# Substitutions in a minibinder against a Bermanella GST N-terminal domain-containing protein

Target sequence: MEKVASGLTLYVSDTCPYCTKVKKQVKHLNIPLTIKNLDRCHIYQKELLSGGGKAQVPCLKIDRSKGVEWVYRSEQIANYMDKKFQPKAKQRQLERASG

Starting minibinder, 63 residues: SSDNEAALAFYRIMGRYPEARREHLREVERAMAAAGGEDRYTERAHERLNVRFARRWLRRHRQ

Backbone model:
């Protein structure tokens, strides 16, 4: 069972700077998700390849009622997280106007 | 694909060999500097570096 009921799992490696960027965004947005670190368990590598099709990180696994979605590449993951967890378009617009 | 096989090998190498982790970090730092900084070092370039690193490591340790 996942650590939280978000339906989100982030696959990462400590040697990957793009994983670090995504983890910082997760922390900044206080996004509830499970982190699976490939460095600690080779089973996660197999999950990523068999489920998502690529042995690459970062990757966000999204559990939906209709199935599982696998999102690769830090930019795509960041876009998803911004859209889902942050009304930041309005906030960023206000920040630009004030500063 | 053969890049998936090399990527799997890369993560096994990173998990098994502290020396490989240190060597890889130095190579990534050099690649970032050569690109003009972290913001200029693309994720695709990083993926290629990892595949190349894994293949080189395996060649060295086959002998």
């Amino acid at each position: 069972m996942e650590k939280v009921a978000s339906g989100l799992t982030l696959y990462v490696s400590d040697t990957c700077p793009y994983c670090t960027k995504v983890k910082k965004q997760v922390k900044h947005l206080n996004i509830p998700l499970t982190i699976k670190n490939l460095d600690r368990c080779h089973i996660y590598q197999k999950e990523l390849l068999s489920g998502g099709g690529k042995a690459q990180v970062p990757c966000l696994k999204i559990d939906r009622s209709k199935g599982v979605e696998w999102v690769y590449r830090s930019e795509q993951i960041a876009n998803y997280m911004d859209k889902k967890f942050q009304p930041k378009a309005k906030q960023r617009q206000l920040e630009r106007a004030s500063g | 694909s053969s890049d998936n096989e090399a990527a799997l090998a890369f993560y096994r190498i990173m998990g098994r060999y502290p020396e490989a982790r240190r060597e890889h970090l130095r190579e990534v730092e050099r690649a970032m500097a050569a690109a003009g900084g972290e913001d200029r070092y693309t994720e695709r370039a990083h993926e290629r570096l990892n595949v190349r690193f894994a293949r080189r490591w395996l060649r060295r340790h086959r002998q």

The site comprised target helix residues P17, Y18, K21, Q45, L49 and S74, and loop residues S13, T15, C16, L38, D39, G53 to P58, and R73. Helix 1 of the starting binder lay along the target's Q45, L49 and A55, helix 2 touched P17, and the following loop and helix 3 met Y18, Q56, R73 and S74.

All structures and binding effects described here were computed, not measured in a laboratory. Each step modified the running best, initially the starting design, and its substitutions were carried forward only if they improved on it.

## Step 1: R12Q/E43D

The binder bearing R12Q/E43D was predicted to underperform the running best. Binder R12, in helix 1, had only grazed target Q45. Binder E43, at the start of helix 3, had lain against target Y18 and R73 and hydrogen-bonded to Y18 and S74. The variant could not be placed reliably, so its contacts were unknown.

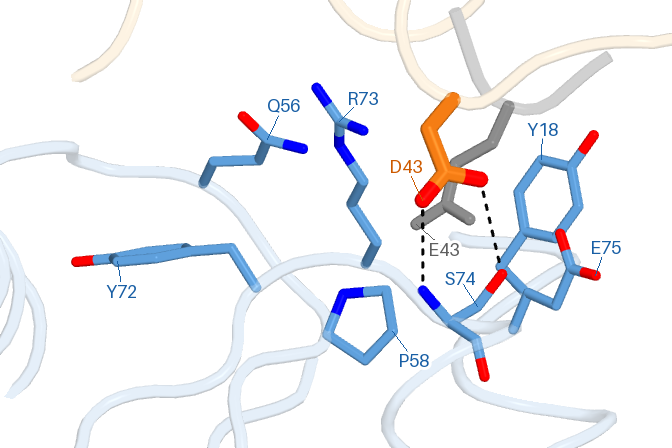
E43D near target Y18, R73 and S74, with the old side chain gray, the new one orange and target residues blue. Dashes in these pictures mark polar contacts in a single prediction; the text follows the consensus of the predictions, so the two can differ.

## Step 2: E43D

Once E43D was introduced alone, the predicted interaction weakened. The binding arrangement was again uncertain. Aspartate keeps glutamate's charge but is one methylene shorter, and in this background it may not have reached target S74 as well.

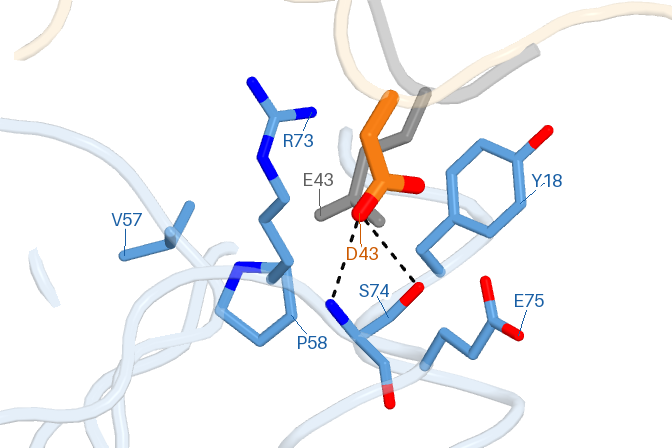
E43D beside target Y18, R73 and S74.

## Step 3: Y11R/E47F

Following Y11R/E47F, predicted binding was reduced. Binder Y11, in helix 1, had nestled among target S13, L38, Q45 and V57, while E47, in helix 3, had touched target Q56 and formed a salt bridge with R73. No dependable model of the complex emerged, and the two substitutions could not be judged separately.

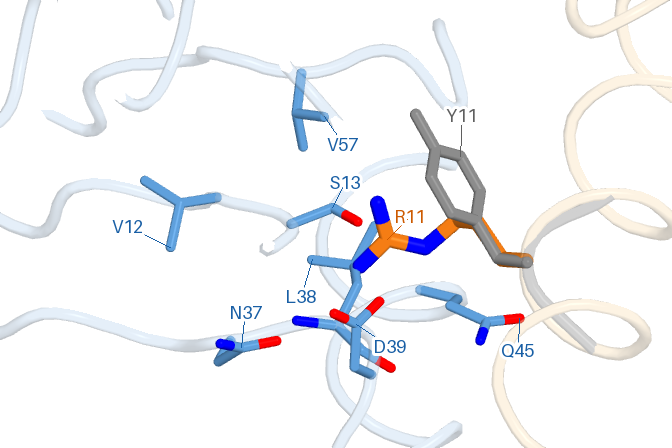
Y11R near target S13, L38, Q45 and V57, with the variant overlaid on the earlier design's pose.

## Step 4: T42G/E47F

In this binder, T42G/E47F boosted predicted binding, and both were kept. Binder G42, in the loop, retained threonine's backbone hydrogen bond to target Y18. F47 gave up the salt bridge with target R73 but still lay against Q56. In helix 1, N4 gained contact with target A55, and Y11 hydrogen-bonded to the A55 backbone. Glycine's flexibility or the new aromatic surface may have let the binder settle more closely.

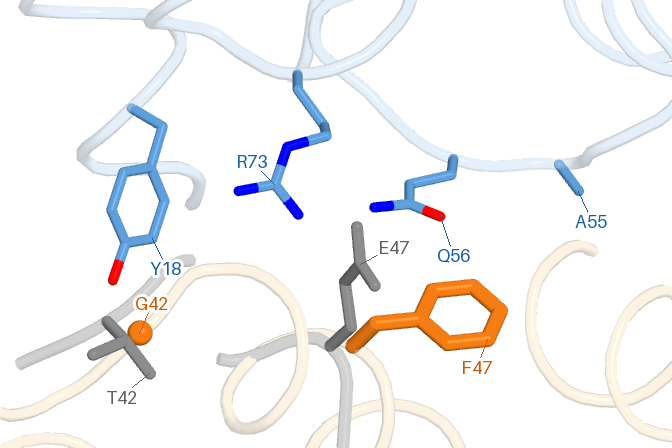
T42G/E47F with target Y18, A55, Q56 and R73.

## Step 5: E43D

The E43D variant, built from the new running best, was the stronger predicted binder and was carried forward. Binder D43 lost the backbone hydrogen bond to target Y18 but kept its bonds to S74 and fitted against Y18, R73 and S74. Binder E38 now touched Y18 and bonded to it through the backbone, while N4 exchanged side-chain packing on target A55 for a hydrogen bond to the G53 backbone.

The same substitution had been unfavorable in step 2, so its value depended on T42G/E47F, perhaps because the loop could now accommodate a shorter side chain.

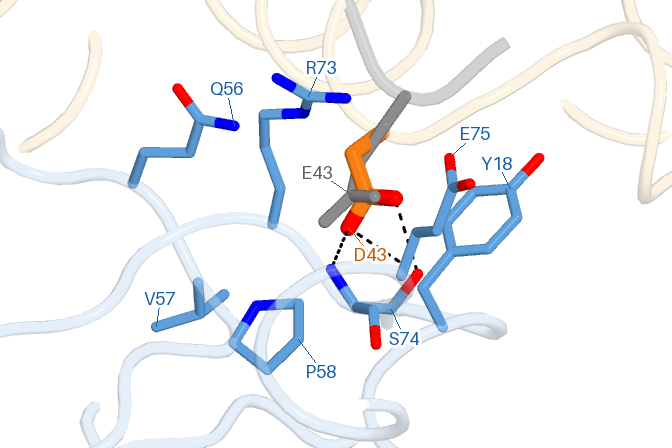
E43D among target Y18, Q56, R73 and S74.

## Step 6: F10L/D43E

The binder bearing F10L/D43E fell far below the running best in predicted binding. Binder F10, in helix 1, had only brushed target T15, whereas D43 had been anchored at S74. The variant's placement was unreliable. Undoing step 5 plausibly contributed, though F10 may also have supported the binder's own fold.

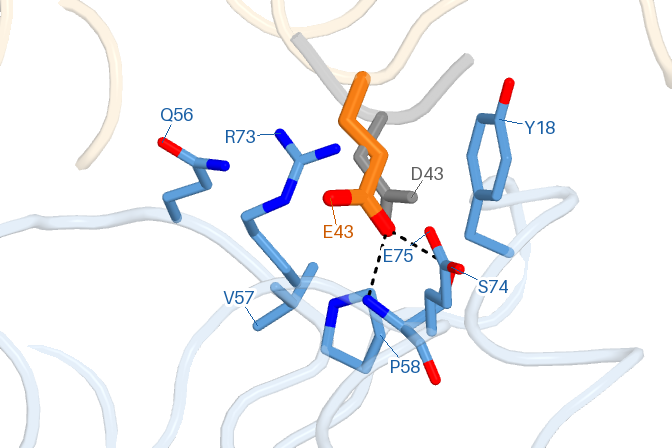
D43E next to target Y18, R73 and S74.

## Step 7: Y11R

Once Y11R was introduced, the modelled interaction weakened sharply. Binder Y11 had rested on target L38 and hydrogen-bonded to the A55 backbone. R11 found no consistent partner, and the binder adopted another pose. A flexible, charged side chain was probably a poor replacement for a ring on this partly nonpolar surface.

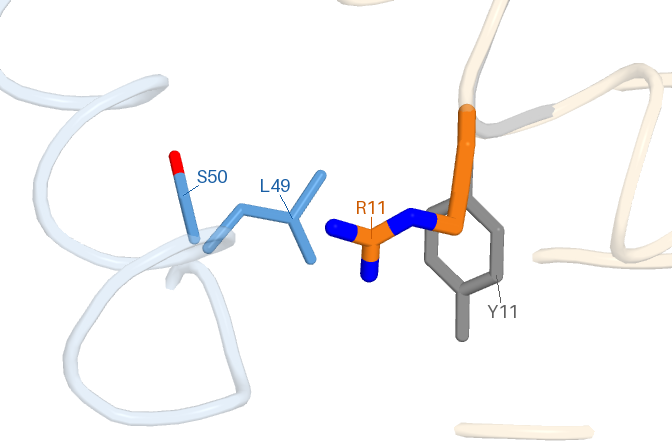
Y11R with target L49 and S50, the earlier binder overlaid on the variant's pose.

## Step 8: R44D

Following R44D, predicted binding was greatly enhanced, and the variant became the running best. Binder R44, early in helix 3, had pressed its positive charge against target R73. D44 formed a salt bridge with that arginine and added a hydrogen bond to target Q56. Replacing repulsion with attraction was the likely source of the gain.

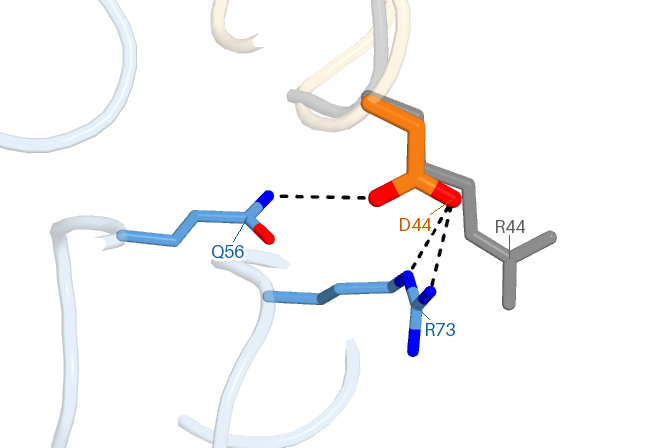
R44D with target Q56 and R73.

## Step 9: Y41F

In this binder, Y41F left predicted binding about the same and was not kept. Without its hydroxyl, this loop residue only skimmed target Y18, against which tyrosine had rested. Binder Y11 gained contact with target Q45 and H46 with C16, while M32 lost P17. The hydroxyl appeared dispensable, or these small changes offset its loss.

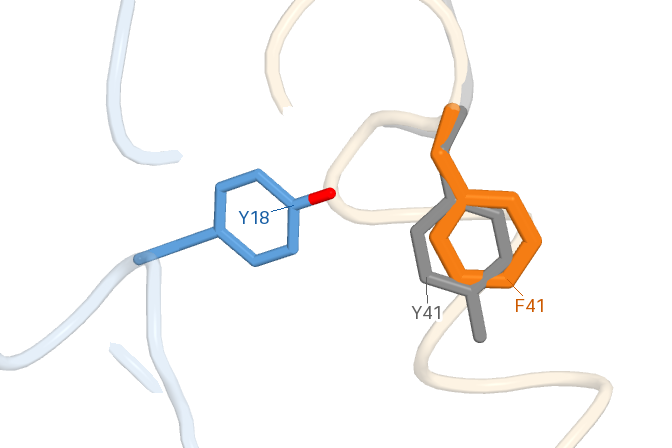
Y41F beside target Y18.

## Step 10: L8Y

The L8Y variant was predicted to bind much more weakly than the running best. Binder L8, in helix 1, had fitted between target Q45 and A55. Y8 kept only Q45, and the binder shifted, suggesting that the larger, rigid ring did not fit the space leucine had filled.

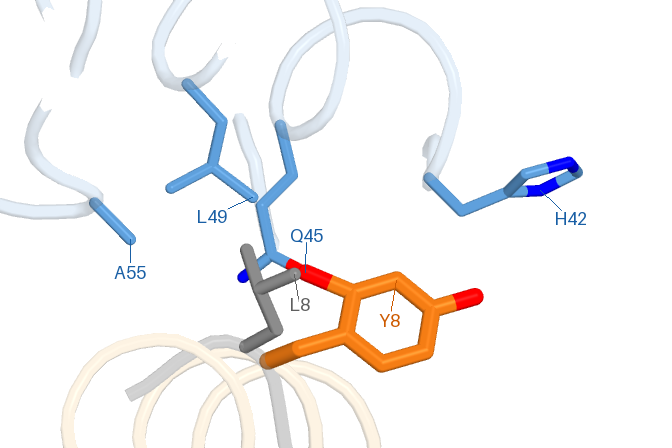
L8Y near target H42, Q45, L49 and A55.

## Step 11: D39S/Y41F/D43E

The binder bearing D39S/Y41F/D43E underperformed the running best in the prediction. In the binder loop, S39 lost a marginal contact with target K21, and F41 drew back from Y18. E43 still bonded to target S74 but lacked the backbone hydrogen bond that D43 now made to Q56. Binder D44 also lost its Q56 bond and close packing with R73, although H46 gained target C16. Since Y41F alone had been neutral, the longer acid was a plausible cause, but D39S could not be excluded.

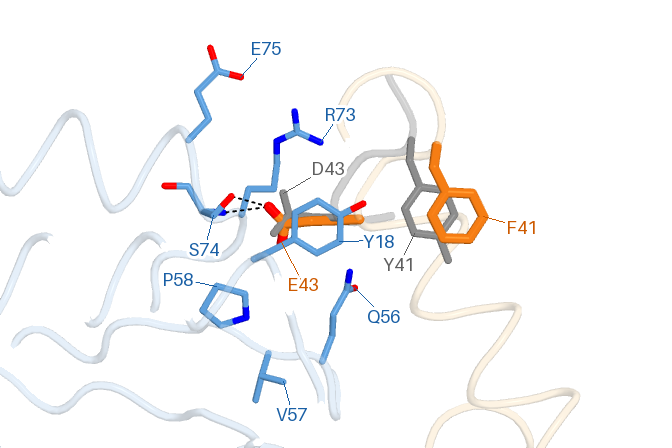
Y41F/D43E with target Y18, Q56, R73 and S74.

## Step 12: M14P/Y41L/D44A

Once M14P/Y41L/D44A was introduced, the computed interaction weakened greatly. Binder A44 could form neither the salt bridge with target R73 nor the hydrogen bond to Q56. Binder L41 scarcely reached target Y18, and E38 lost its packing there, although H46 gained C16. P14 still touched target T15, but proline lacks the backbone NH a helix needs and may have distorted helix 1. Any of the three could have contributed.

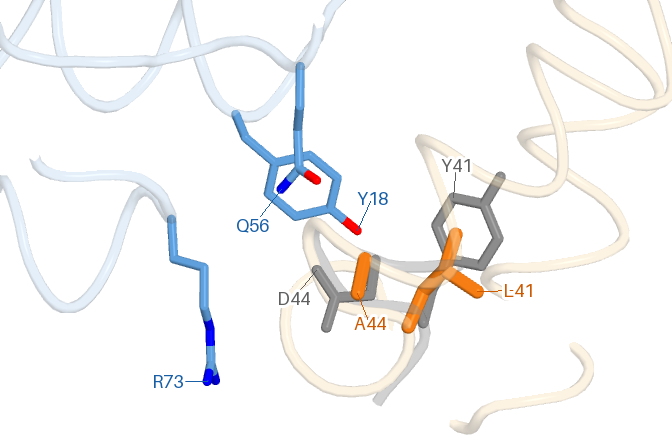
Y41L/D44A with target Y18, Q56 and R73.

## Step 13: N4D/F47L

Following N4D/F47L, predicted binding was much reduced. Binder D4 stayed against target L49 but lost asparagine's hydrogen bonds to the G53 and A55 backbone. Unlike an amide, a carboxylate cannot donate to backbone carbonyls, which could explain their loss. The smaller L47 kept target Q56 but no longer reached K54, so both ends of this target loop were held less fully.

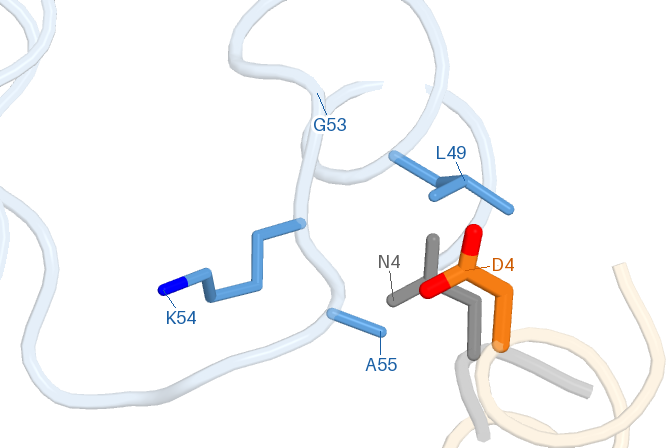
N4D near target L49, G53, K54 and A55.

## Step 14: R12K/H46E

In this binder, R12K/H46E sharply reduced predicted binding. Binder K12 grazed target Q45, much as arginine had, but no longer target H42. E46, in helix 3, remained against target P17 and Y18, while binder E38 lost its packing on Y18 and D44 its packing on R73. These changes did not clearly explain so large a drop. A carboxylate may have suited the two target rings less well than histidine did.

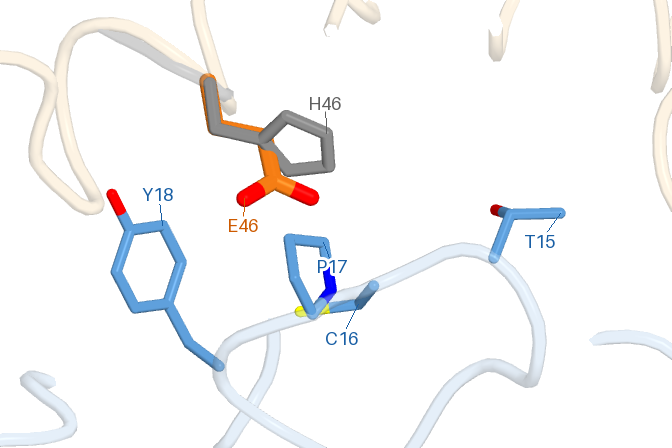
H46E beside target T15, C16, P17 and Y18.

## Step 15: Y11F/D43Y

The Y11F/D43Y variant was a weaker predicted binder than the running best. Lacking the hydroxyl, binder F11 stayed against target S13, L38 and V57 but lost its contact and hydrogen bond with A55. Y43 spread over target Q56, V57, P58, Y72 and R73 and made new backbone hydrogen bonds, but abandoned Y18 and S74. Binder E38 gained a salt bridge with target K21, while M32 and D44 lost packing on P17 and R73, respectively. The added contacts apparently did not compensate for those lost.

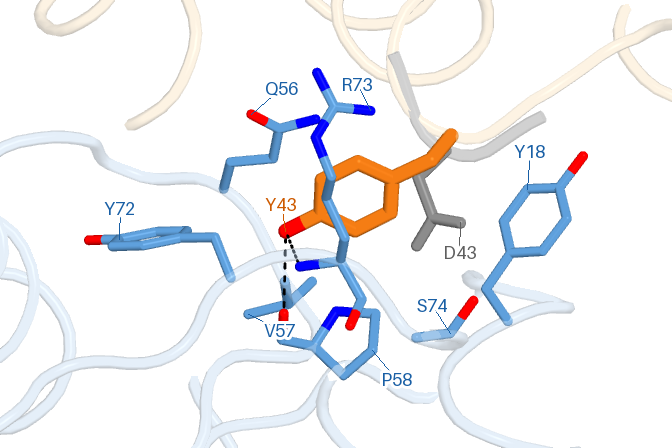
D43Y among target Y18, Q56, P58, Y72, R73 and S74.

## Step 16: E38F/D39E/N50T

The binder bearing E38F/D39E/N50T was predicted to outperform the running best, and all three were kept. Binder F38 preserved the loop's backbone hydrogen bond to target Y18 and covered P17, Y18 and K21. E39 remained marginal at K21, and position 50, in helix 3, stayed clear of the target. Binder H24 and L25 gained target T15, and N4 regained packing on A55. The aromatic ring meeting a largely nonpolar patch was the likeliest explanation, although E38F was not tested alone.

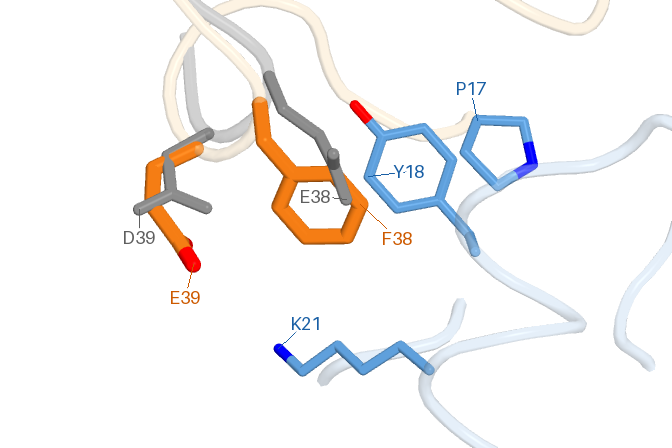
E38F/D39E with target P17, Y18 and K21.

## Step 17: D44E/F47L

Once D44E/F47L was introduced, the predicted interaction weakened. Binder E44 kept the salt bridge with target R73 but lost the hydrogen bond to Q56, as did the backbone of neighboring D43. L47 again fell short of target K54. Keeping charge and hydrophobicity was not enough, suggesting that length or shape also mattered.

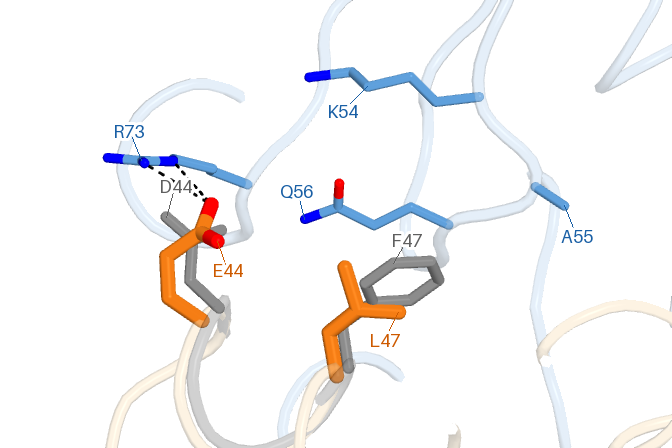
D44E/F47L with target K54, Q56 and R73.

## Step 18: Y41M/G42W/D43W

Following Y41M/G42W/D43W, predicted binding was greatly reduced. Binder M41 left target Y18, and W42 leaned on P17 and Y18 without glycine's backbone hydrogen bond. W43 moved toward target Q56, V57 and Y72, giving up S74. Binder R12, V28 and M32 gained contacts, but N4 and A7 loosened from target G53 and A55. Two bulky rings at this turn may have displaced helix 1.

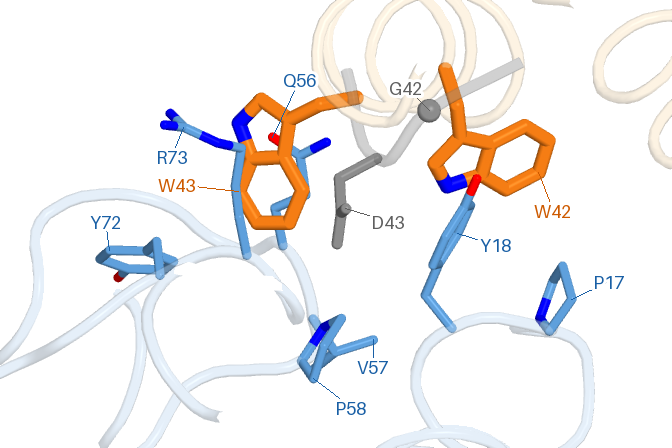
G42W/D43W near target P17, Y18, Q56, Y72 and R73.

## The final design

The overall best came from step 16 and carried E38F/D39E/T42G/E43D/R44D/F47 in place of E47, together with N50T. It was predicted to bind far better than the starting design, with a confidently modelled interface.

Final sequence: SSDNEAALAFYRIMGRYPEARREHLREVERAMAAAGGFERYGDDAHFRLTVRFARRWLRRHRQ

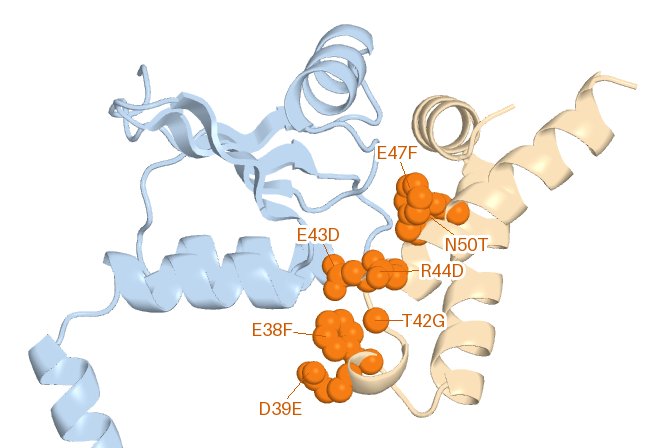
The final complex, with the target pale blue, the binder pale orange and side chains that differ from the start as orange spheres.

## What this target wants from a binder

The predictions favored two short acids at the start of helix 3. Binder D44, pairing with target R73 and hydrogen-bonding to Q56, gave the largest gain from a single substitution. D43 engaged target S74, but helped only once G42 and F47 were present.

Along helix 1, they favored an amide at position 4 for the target's G53 and A55 backbone, leucine at 8 between Q45 and A55, and tyrosine at 11 to cover L38 and V57 while bonding to A55. Around target P17 and Y18, the favored design offered the rings of F38 and H46, with G42 making a backbone bond and either tyrosine or phenylalanine tolerated at 41. Binder F47 spanned target K54 and Q56. The support for positions 4, 38, 42, 46 and 47 came only from combined substitutions.

The predictions most directly disfavored a positive charge facing target R73, arginine at binder position 11 and a bulky ring at 8. Less certainly, they argued against large aromatics at 42 and 43, acids at 4 and 46, proline within helix 1, leucine at 47, and lengthening either aspartate in the final arrangement.